The target was a CesT family type III secretion system chaperone from Arsenophonus nasoniae: MQELTLFHRCASELLQCLGFNSPAISIEEEIISLLIEQRFHLHLGYLDCESWFMLVDLGKSNHSDNVSLLEYALSQNQLNSKQWQPHIALNEAGHLTCWLKLYYRETNFSLLTESVETLINHAESLLNFPIHSNPL

The starting binder was a nanobody, numbered here straight along its chain: QVQLVESGGGLVQPGGRLRLSCAASGFTFKPFLMQWYRQSPGTERELVAAIFVRLGNTDYGDSVKGRFTISRDNAKTTVYLEMNSLKPEDTATYYCSALSNGQDYWGRGTQVTVSS

Predicted structure:
Amino acid sequence: MQELTLFHRCASELLQCLGFNSPAISIEEEIISLLIEQRFHLHLGYLDCESWFMLVDLGKSNHSDNVSLLEYALSQNQLNSKQWQPHIALNEAGHLTCWLKLYYRETNFSLLTESVETLINHAESLLNFPIHSNPL
Amino acid sequence: QVQLVESGGGLVQPGGRLRLSCAASGFTFKPFLMQWYRQSPGTERELVAAIFVRLGNTDYGDSVKGRFTISRDNAKTTVYLEMNSLKPEDTATYYCSALSNGQDYWGRGTQVTVSS
């Protein structure tokens, strides 16, 4: 069995649950990207033979005061009772990211659609985060 | 409290057209999924159309594919159902629903009657 077969099957199933009919996925693709509201990309990606991921990369912040933005971002990672909670983090390039690691053996796609909503909401709240640094 | 209000129902002849609207109240309401369901007396509620508002993609029940179109006006948090080539079988109460943060919201429904 090709290493990407499980990823393509799981990604295709999730895309169908999200209302994409018969998505064409090349057997070579390790990442599938959706453009959300013409503002950011949601990536579904292969990680290894057991796991895959959802990710939004928001890039480096251009805000004059990133401390308030980062404090807000960290507050979104609070412990809660929700299964499959996406995380907000900085990557090695200093980009704000929202991501969730997934395992192919976990197949509750209705709960995964709720995680997609949460991830999109996190991305939007970070992009819409008001500039509270006061140049006045 | 979020309220969904449907409008645009009425009596129409077979082959006719109708446009339903669903307006959401609440200045912070940002639904992820908005849907139209319908129900005739003595039947179960059936999915008519769905729009994943944040993704932009849509889905339709088999009986309405090619005849109905769901859309959204982002500026007003309103979804529409354009119904073309209406048949007597489309006679039902049409309900708007929304999913936001795991919570379901439902409108009160609007009647569509397709009859000569």

The site on the target combined a largely nonpolar patch, Cys17 to Phe20, with a loop residue, Glu37, and a helix carrying Val116, Glu117, Ile120, Asn121 and Glu124. The nanobody began with Phe32, Phe52, Leu55 and Asn57 against the patch, Lys30 and Arg54 paired with glutamates, and Asn101 hydrogen-bonded to the helix. Every structure and binding effect we will see was predicted by computer, not measured.

## Design 1

F52E weakened the modelled interaction. The binder's Phe52, in CDR2, had rested on the target's Leu18 and Gly19, and the variant could not be placed reliably. A charge probably suited this nonpolar surface poorly.

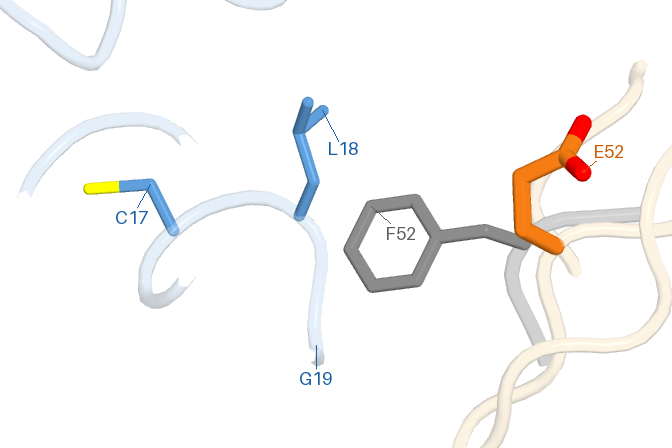
F52E overlaid on the earlier pose, with the old side chain gray, the new one orange and target Cys17, Leu18 and Gly19 blue. Each close-up shows one of several predicted models, with close polar atoms joined by dashes; some don't hold up in repeat predictions, and the text doesn't count them.

## Design 2

F52Q, N57I and S100R together scored below the starting design. They removed the ring at 52 and the CDR2 amide that bonded to the target's Leu18 backbone, and enlarged a CDR3 residue that only grazed Glu117. With the pose uncertain, no single swap could be blamed.

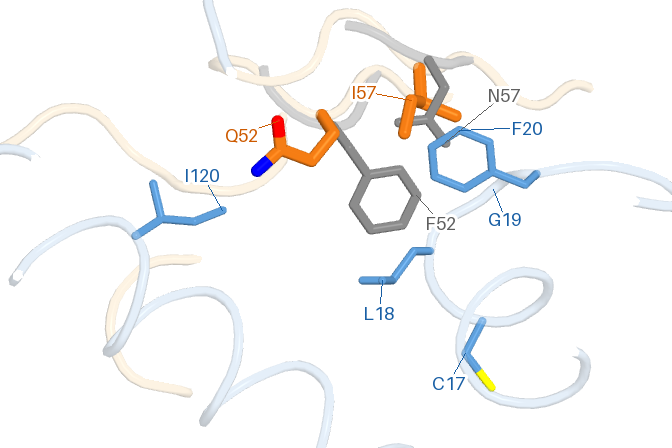
N57I and F52Q on the earlier pose, near target Leu18, Gly19 and Phe20.

## Design 3

With F32K, N57D and L99F, predicted affinity was lower. Phe32, in CDR1, had packed against the target's Leu18, Val116 and Glu117, while Leu99 hardly reached Glu117. No dependable pose emerged, but charges beside the nonpolar patch were a plausible cost.

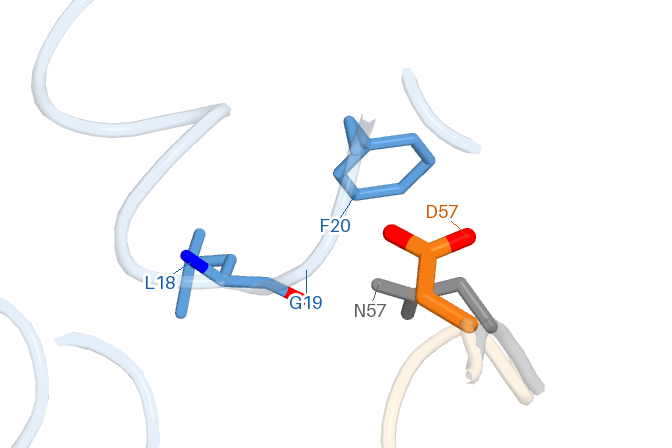
N57D on the earlier pose, beside target Leu18, Gly19 and Phe20.

## Design 4

F32H, F52M and S100G gave a poorer predicted binder. Both phenylalanines touching the target's Leu18 were replaced, perhaps thinning the hydrophobic contact, though the binding geometry was unresolved.

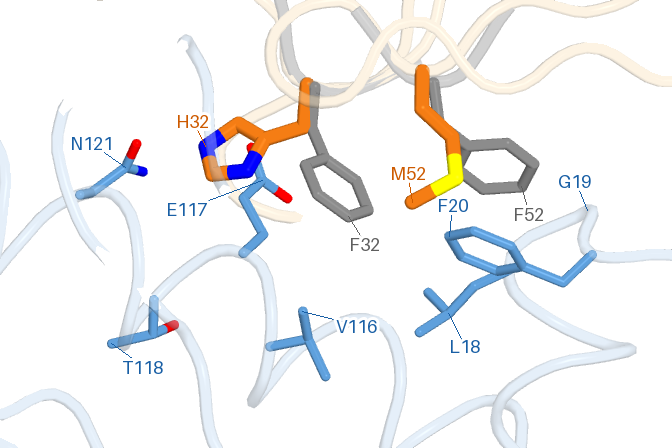
F32H and F52M on the earlier pose, near target Leu18, Gly19, Val116 and Glu117.

## Design 5

K30R, F52W and R54N were predicted to strengthen binding, and all were carried forward. Trp52 kept the target's Leu18 and Gly19 and also reached Cys17. Asn54 traded salt bridges for hydrogen bonds to Glu37 and Glu124 and packed against Ile120, while the binder's Phe29 settled onto Asn121. Position 30 lost its bridge to Glu124. The broader packing may have outweighed the lost charge pairs, but no swap was isolated.

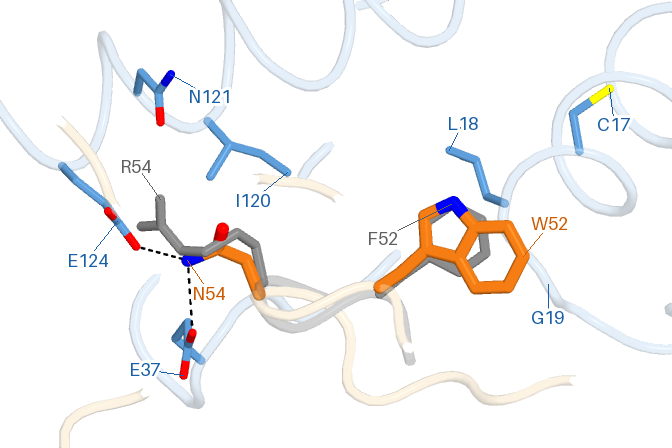
R54N and F52W with target Cys17, Leu18, Glu37, Ile120 and Glu124.

## Design 6

S100K and G102A scored far below design 5, the best design so far. The original CDR3 residues had only brushed the target's Glu117 and, for Gly102, Glu114. Such faint contacts did not explain the drop, and the new pose was unreliable.

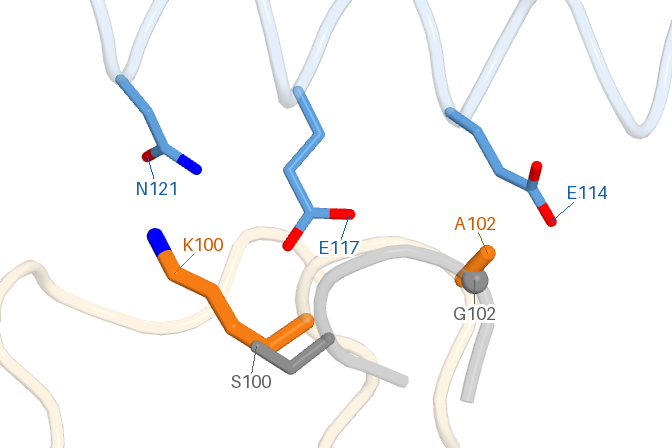
S100K and G102A near target Glu114, Glu117 and Asn121.

## Design 7

F29L made the modelled interaction much weaker. Phe29 had lain against the target's Asn121, and leucine left no convincing pose. The flat ring may have suited that surface or supported CDR1 itself.

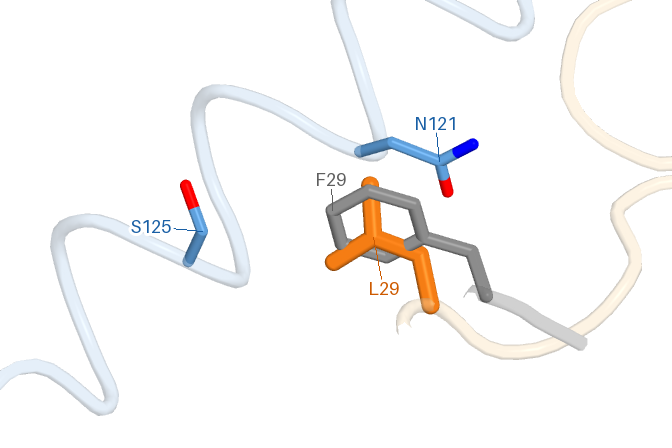
F29L beside target Asn121 and Ser125.

## Design 8

N57T raised predicted affinity and joined the best design so far. Like asparagine, threonine hydrogen-bonded to the target's Leu18 backbone and packed against Gly19 and Phe20. The contacts alone did not explain the gain, though a shorter, branched side chain may have fitted more snugly.

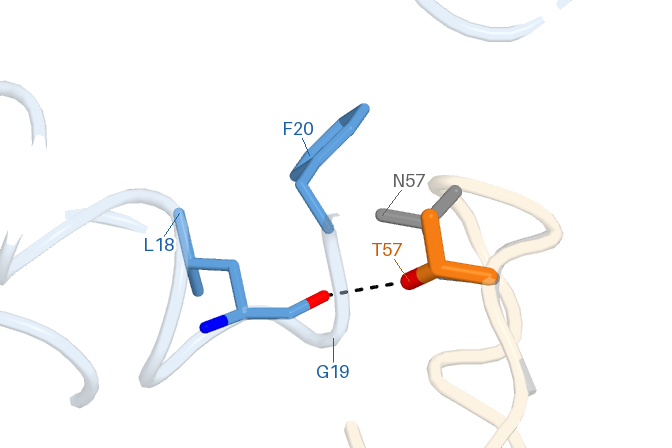
N57T against target Leu18, Gly19 and Phe20.

## Design 9

T57F was predicted to weaken binding sharply. Phenylalanine had no hydroxyl to offer the target's Leu18 backbone and may have crowded Gly19 and Phe20, although its position could not be established.

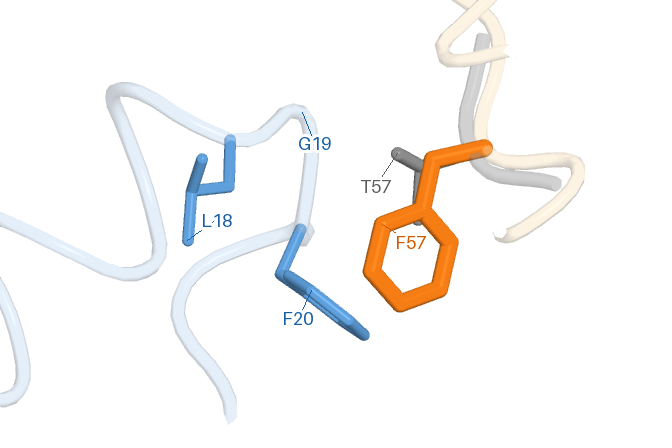
T57F on the earlier pose, beside target Leu18, Gly19 and Phe20.

## Design 10

N54R and N101Y produced a far better predicted binder, which became the best design so far. Asn54 had touched the target's Ile120 and bonded to Glu124. The restored arginine kept Ile120, formed salt bridges with Glu37 and Glu124, and hydrogen-bonded to Asn121. In CDR3, Tyr101 retained the backbone bond to Glu117, adding packing on Glu117 and Thr118 and a bond to Asn121. The binder's Arg30 also bridged to Glu124. Positive charge plausibly suited this acidic region, but the swaps shared the credit.

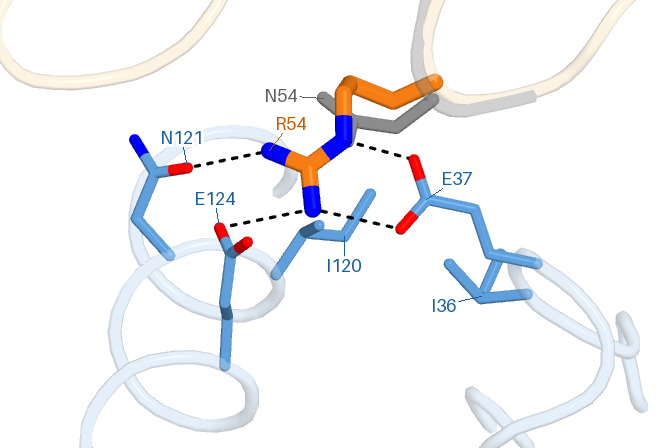
N54R among target Glu37, Ile120, Asn121 and Glu124.

## Design 11

F32L, R54K and L55Y scored far below design 10, with no trustworthy pose. Positions 32 and 55 had both packed against the target's Leu18. Lysine preserved the charge at 54 but lacked arginine's broad hydrogen-bonding head, so either packing or polar contacts could have suffered.

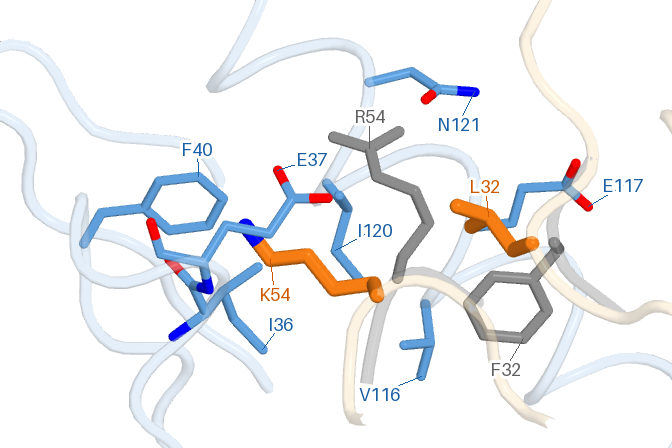
R54K and F32L on the earlier pose, near target Glu37, Val116, Glu117 and Ile120.

## Design 12

After F29S, W52F and Y101N, predicted affinity was much lower. Ser29 scarcely reached the target's Asn121, Phe52 held Cys17 and Leu18 but lost Gly19, and Asn101 kept the hydrogen bonds without tyrosine's packing. Reduced surface contact was a likely cause.

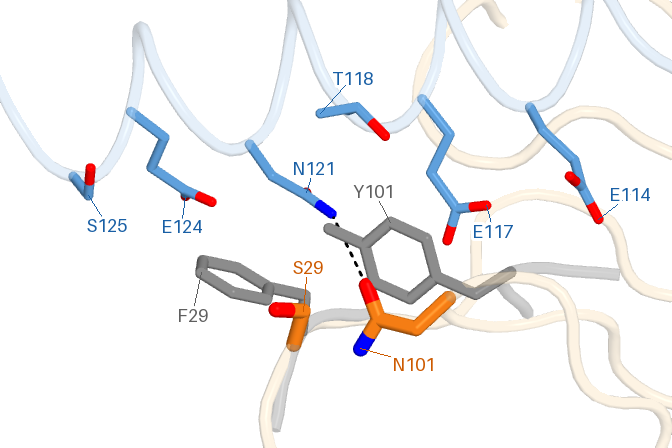
Y101N and F29S near target Glu117, Thr118 and Asn121.

## Design 13

R30S and Y101G left the modelled interaction about level, so design 10 stayed. Ser30 gave up the bridges to the target's Glu37 and Glu124, and Gly101 kept only the backbone bond to Glu117. Elsewhere, Arg54 stopped packing on Glu37, but Phe29 gained Glu124 and Trp52 bonded to the Cys17 backbone. Those gains may have compensated, or the removed side chains may have contributed little.

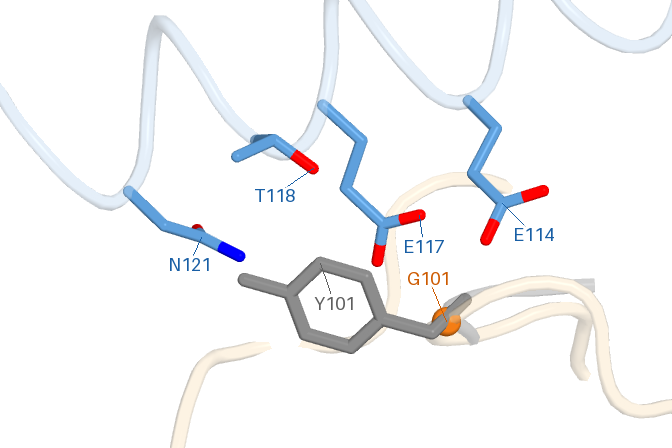
Y101G beside target Glu117, Thr118 and Asn121.

## Design 14

T57G greatly weakened the modelled interaction. Glycine lost the bond to the target's Leu18 and only skimmed Gly19 and Phe20, while Tyr101 stopped packing on Glu117. The binder's Leu55 gained Phe20 and Ile120, and Thr58 made a backbone bond to Gly19, but these apparently could not replace threonine.

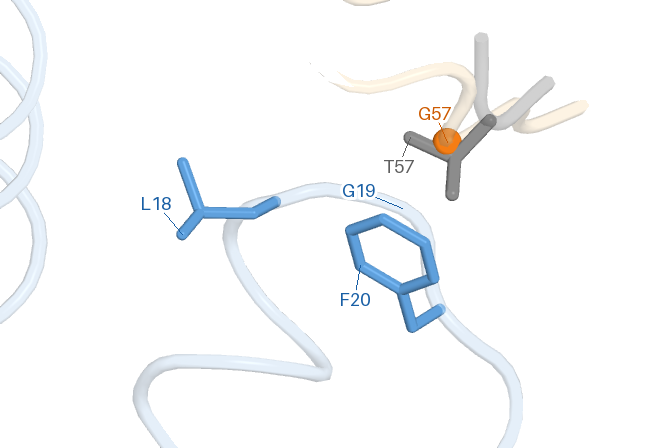
T57G beside target Leu18, Gly19 and Phe20.

## Design 15

F29V gave a poorer predicted binder. Valine still touched the target's Asn121, but the neighboring Arg30 lost its bridge to Glu37. As with leucine, hydrophobicity alone seemed insufficient, suggesting that the ring helped position CDR1.

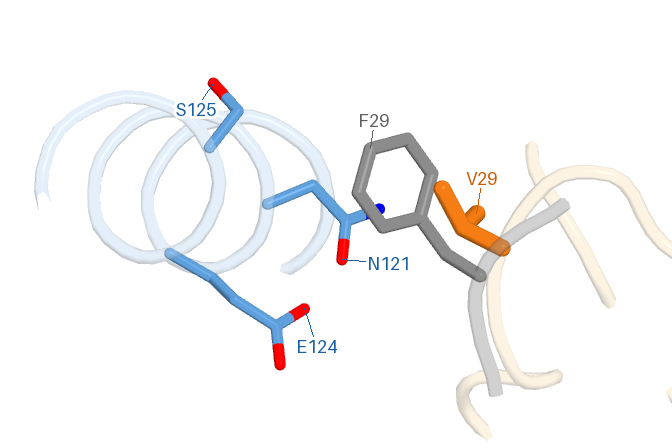
F29V near target Asn121, Glu124 and Ser125.

## Design 16

F32D and T57P scored far below the best design so far, and the pose was undetermined. Aspartate put negative charge where the ring had met the target's Leu18, Val116 and Glu117. Proline removed the hydroxyl near Leu18 and constrained the backbone. Either could have been costly.

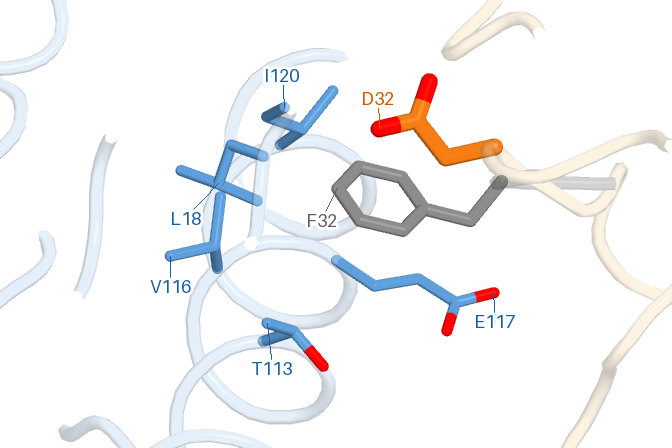
F32D on the earlier pose, near target Leu18, Val116 and Glu117.

## Design 17

With R54K, T57L and L99Q, predicted affinity fell steeply. Leu99 had been marginal, but Arg54 had engaged the target's Glu37, Asn121 and Glu124, and Thr57 the Leu18 backbone. Disturbing those polar contacts probably mattered, though no reliable pose confirmed it.

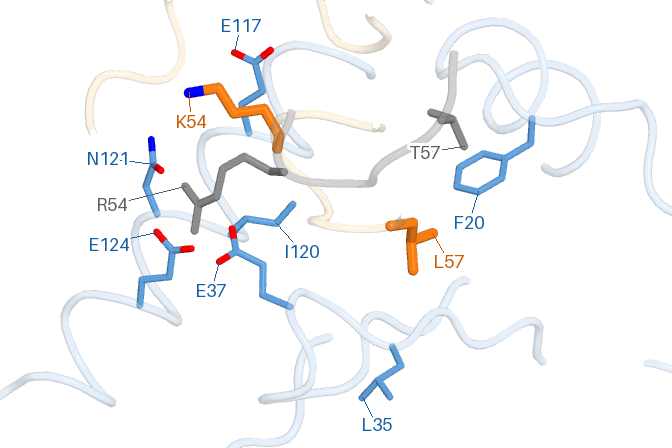
R54K and T57L near target Phe20, Glu37, Asn121 and Glu124.

## What the target wants

Design 10 was the best overall, a far better predicted binder than the start, with a confidently modelled interface. It carried K30R, F52W, N57T and N101Y, with Arg54 restored: QVQLVESGGGLVQPGGRLRLSCAASGFTFRPFLMQWYRQSPGTERELVAAIWVRLGTTDYGDSVKGRFTISRDNAKTTVYLEMNSLKPEDTATYYCSALSYGQDYWGRGTQVTVSS

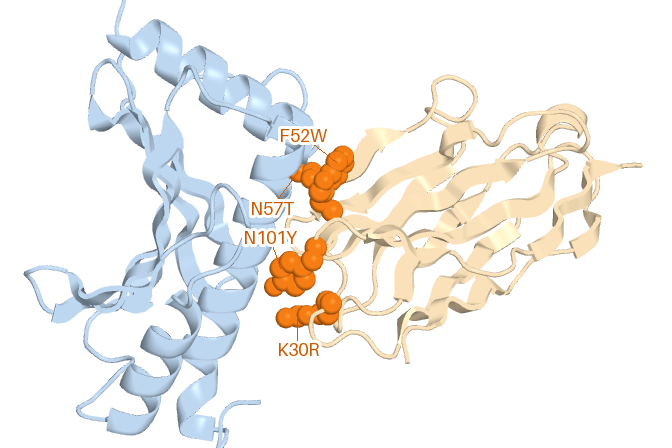
The final complex, with the target pale blue, the binder pale orange and the side chains that differ from the start as orange spheres.

The predictions favored hydrophobic cover around the target's Leu18, supplied by the binder's Phe32, Trp52 and Leu55. Beside it they favored a small hydrogen-bonding side chain at 57, with threonine the best tried, and an aromatic ring at 29 against Asn121. Single swaps supported 29 and 57 most directly.

Facing the target's Glu37 and Glu124, the best design had Arg54, joined by Arg30 and, at Glu37, the framework's Lys76. Position 101 bonded to Glu117 through its backbone, and its tyrosine could be removed together with Arg30 at little predicted cost.

The predictions argued against negative charge at 52, a bulky or missing side chain at 57, and aliphatic replacements at 29. Replacing Phe32, putting lysine at 54 and enlarging 100 and 102 also fared poorly, though these swaps were only tried in combinations.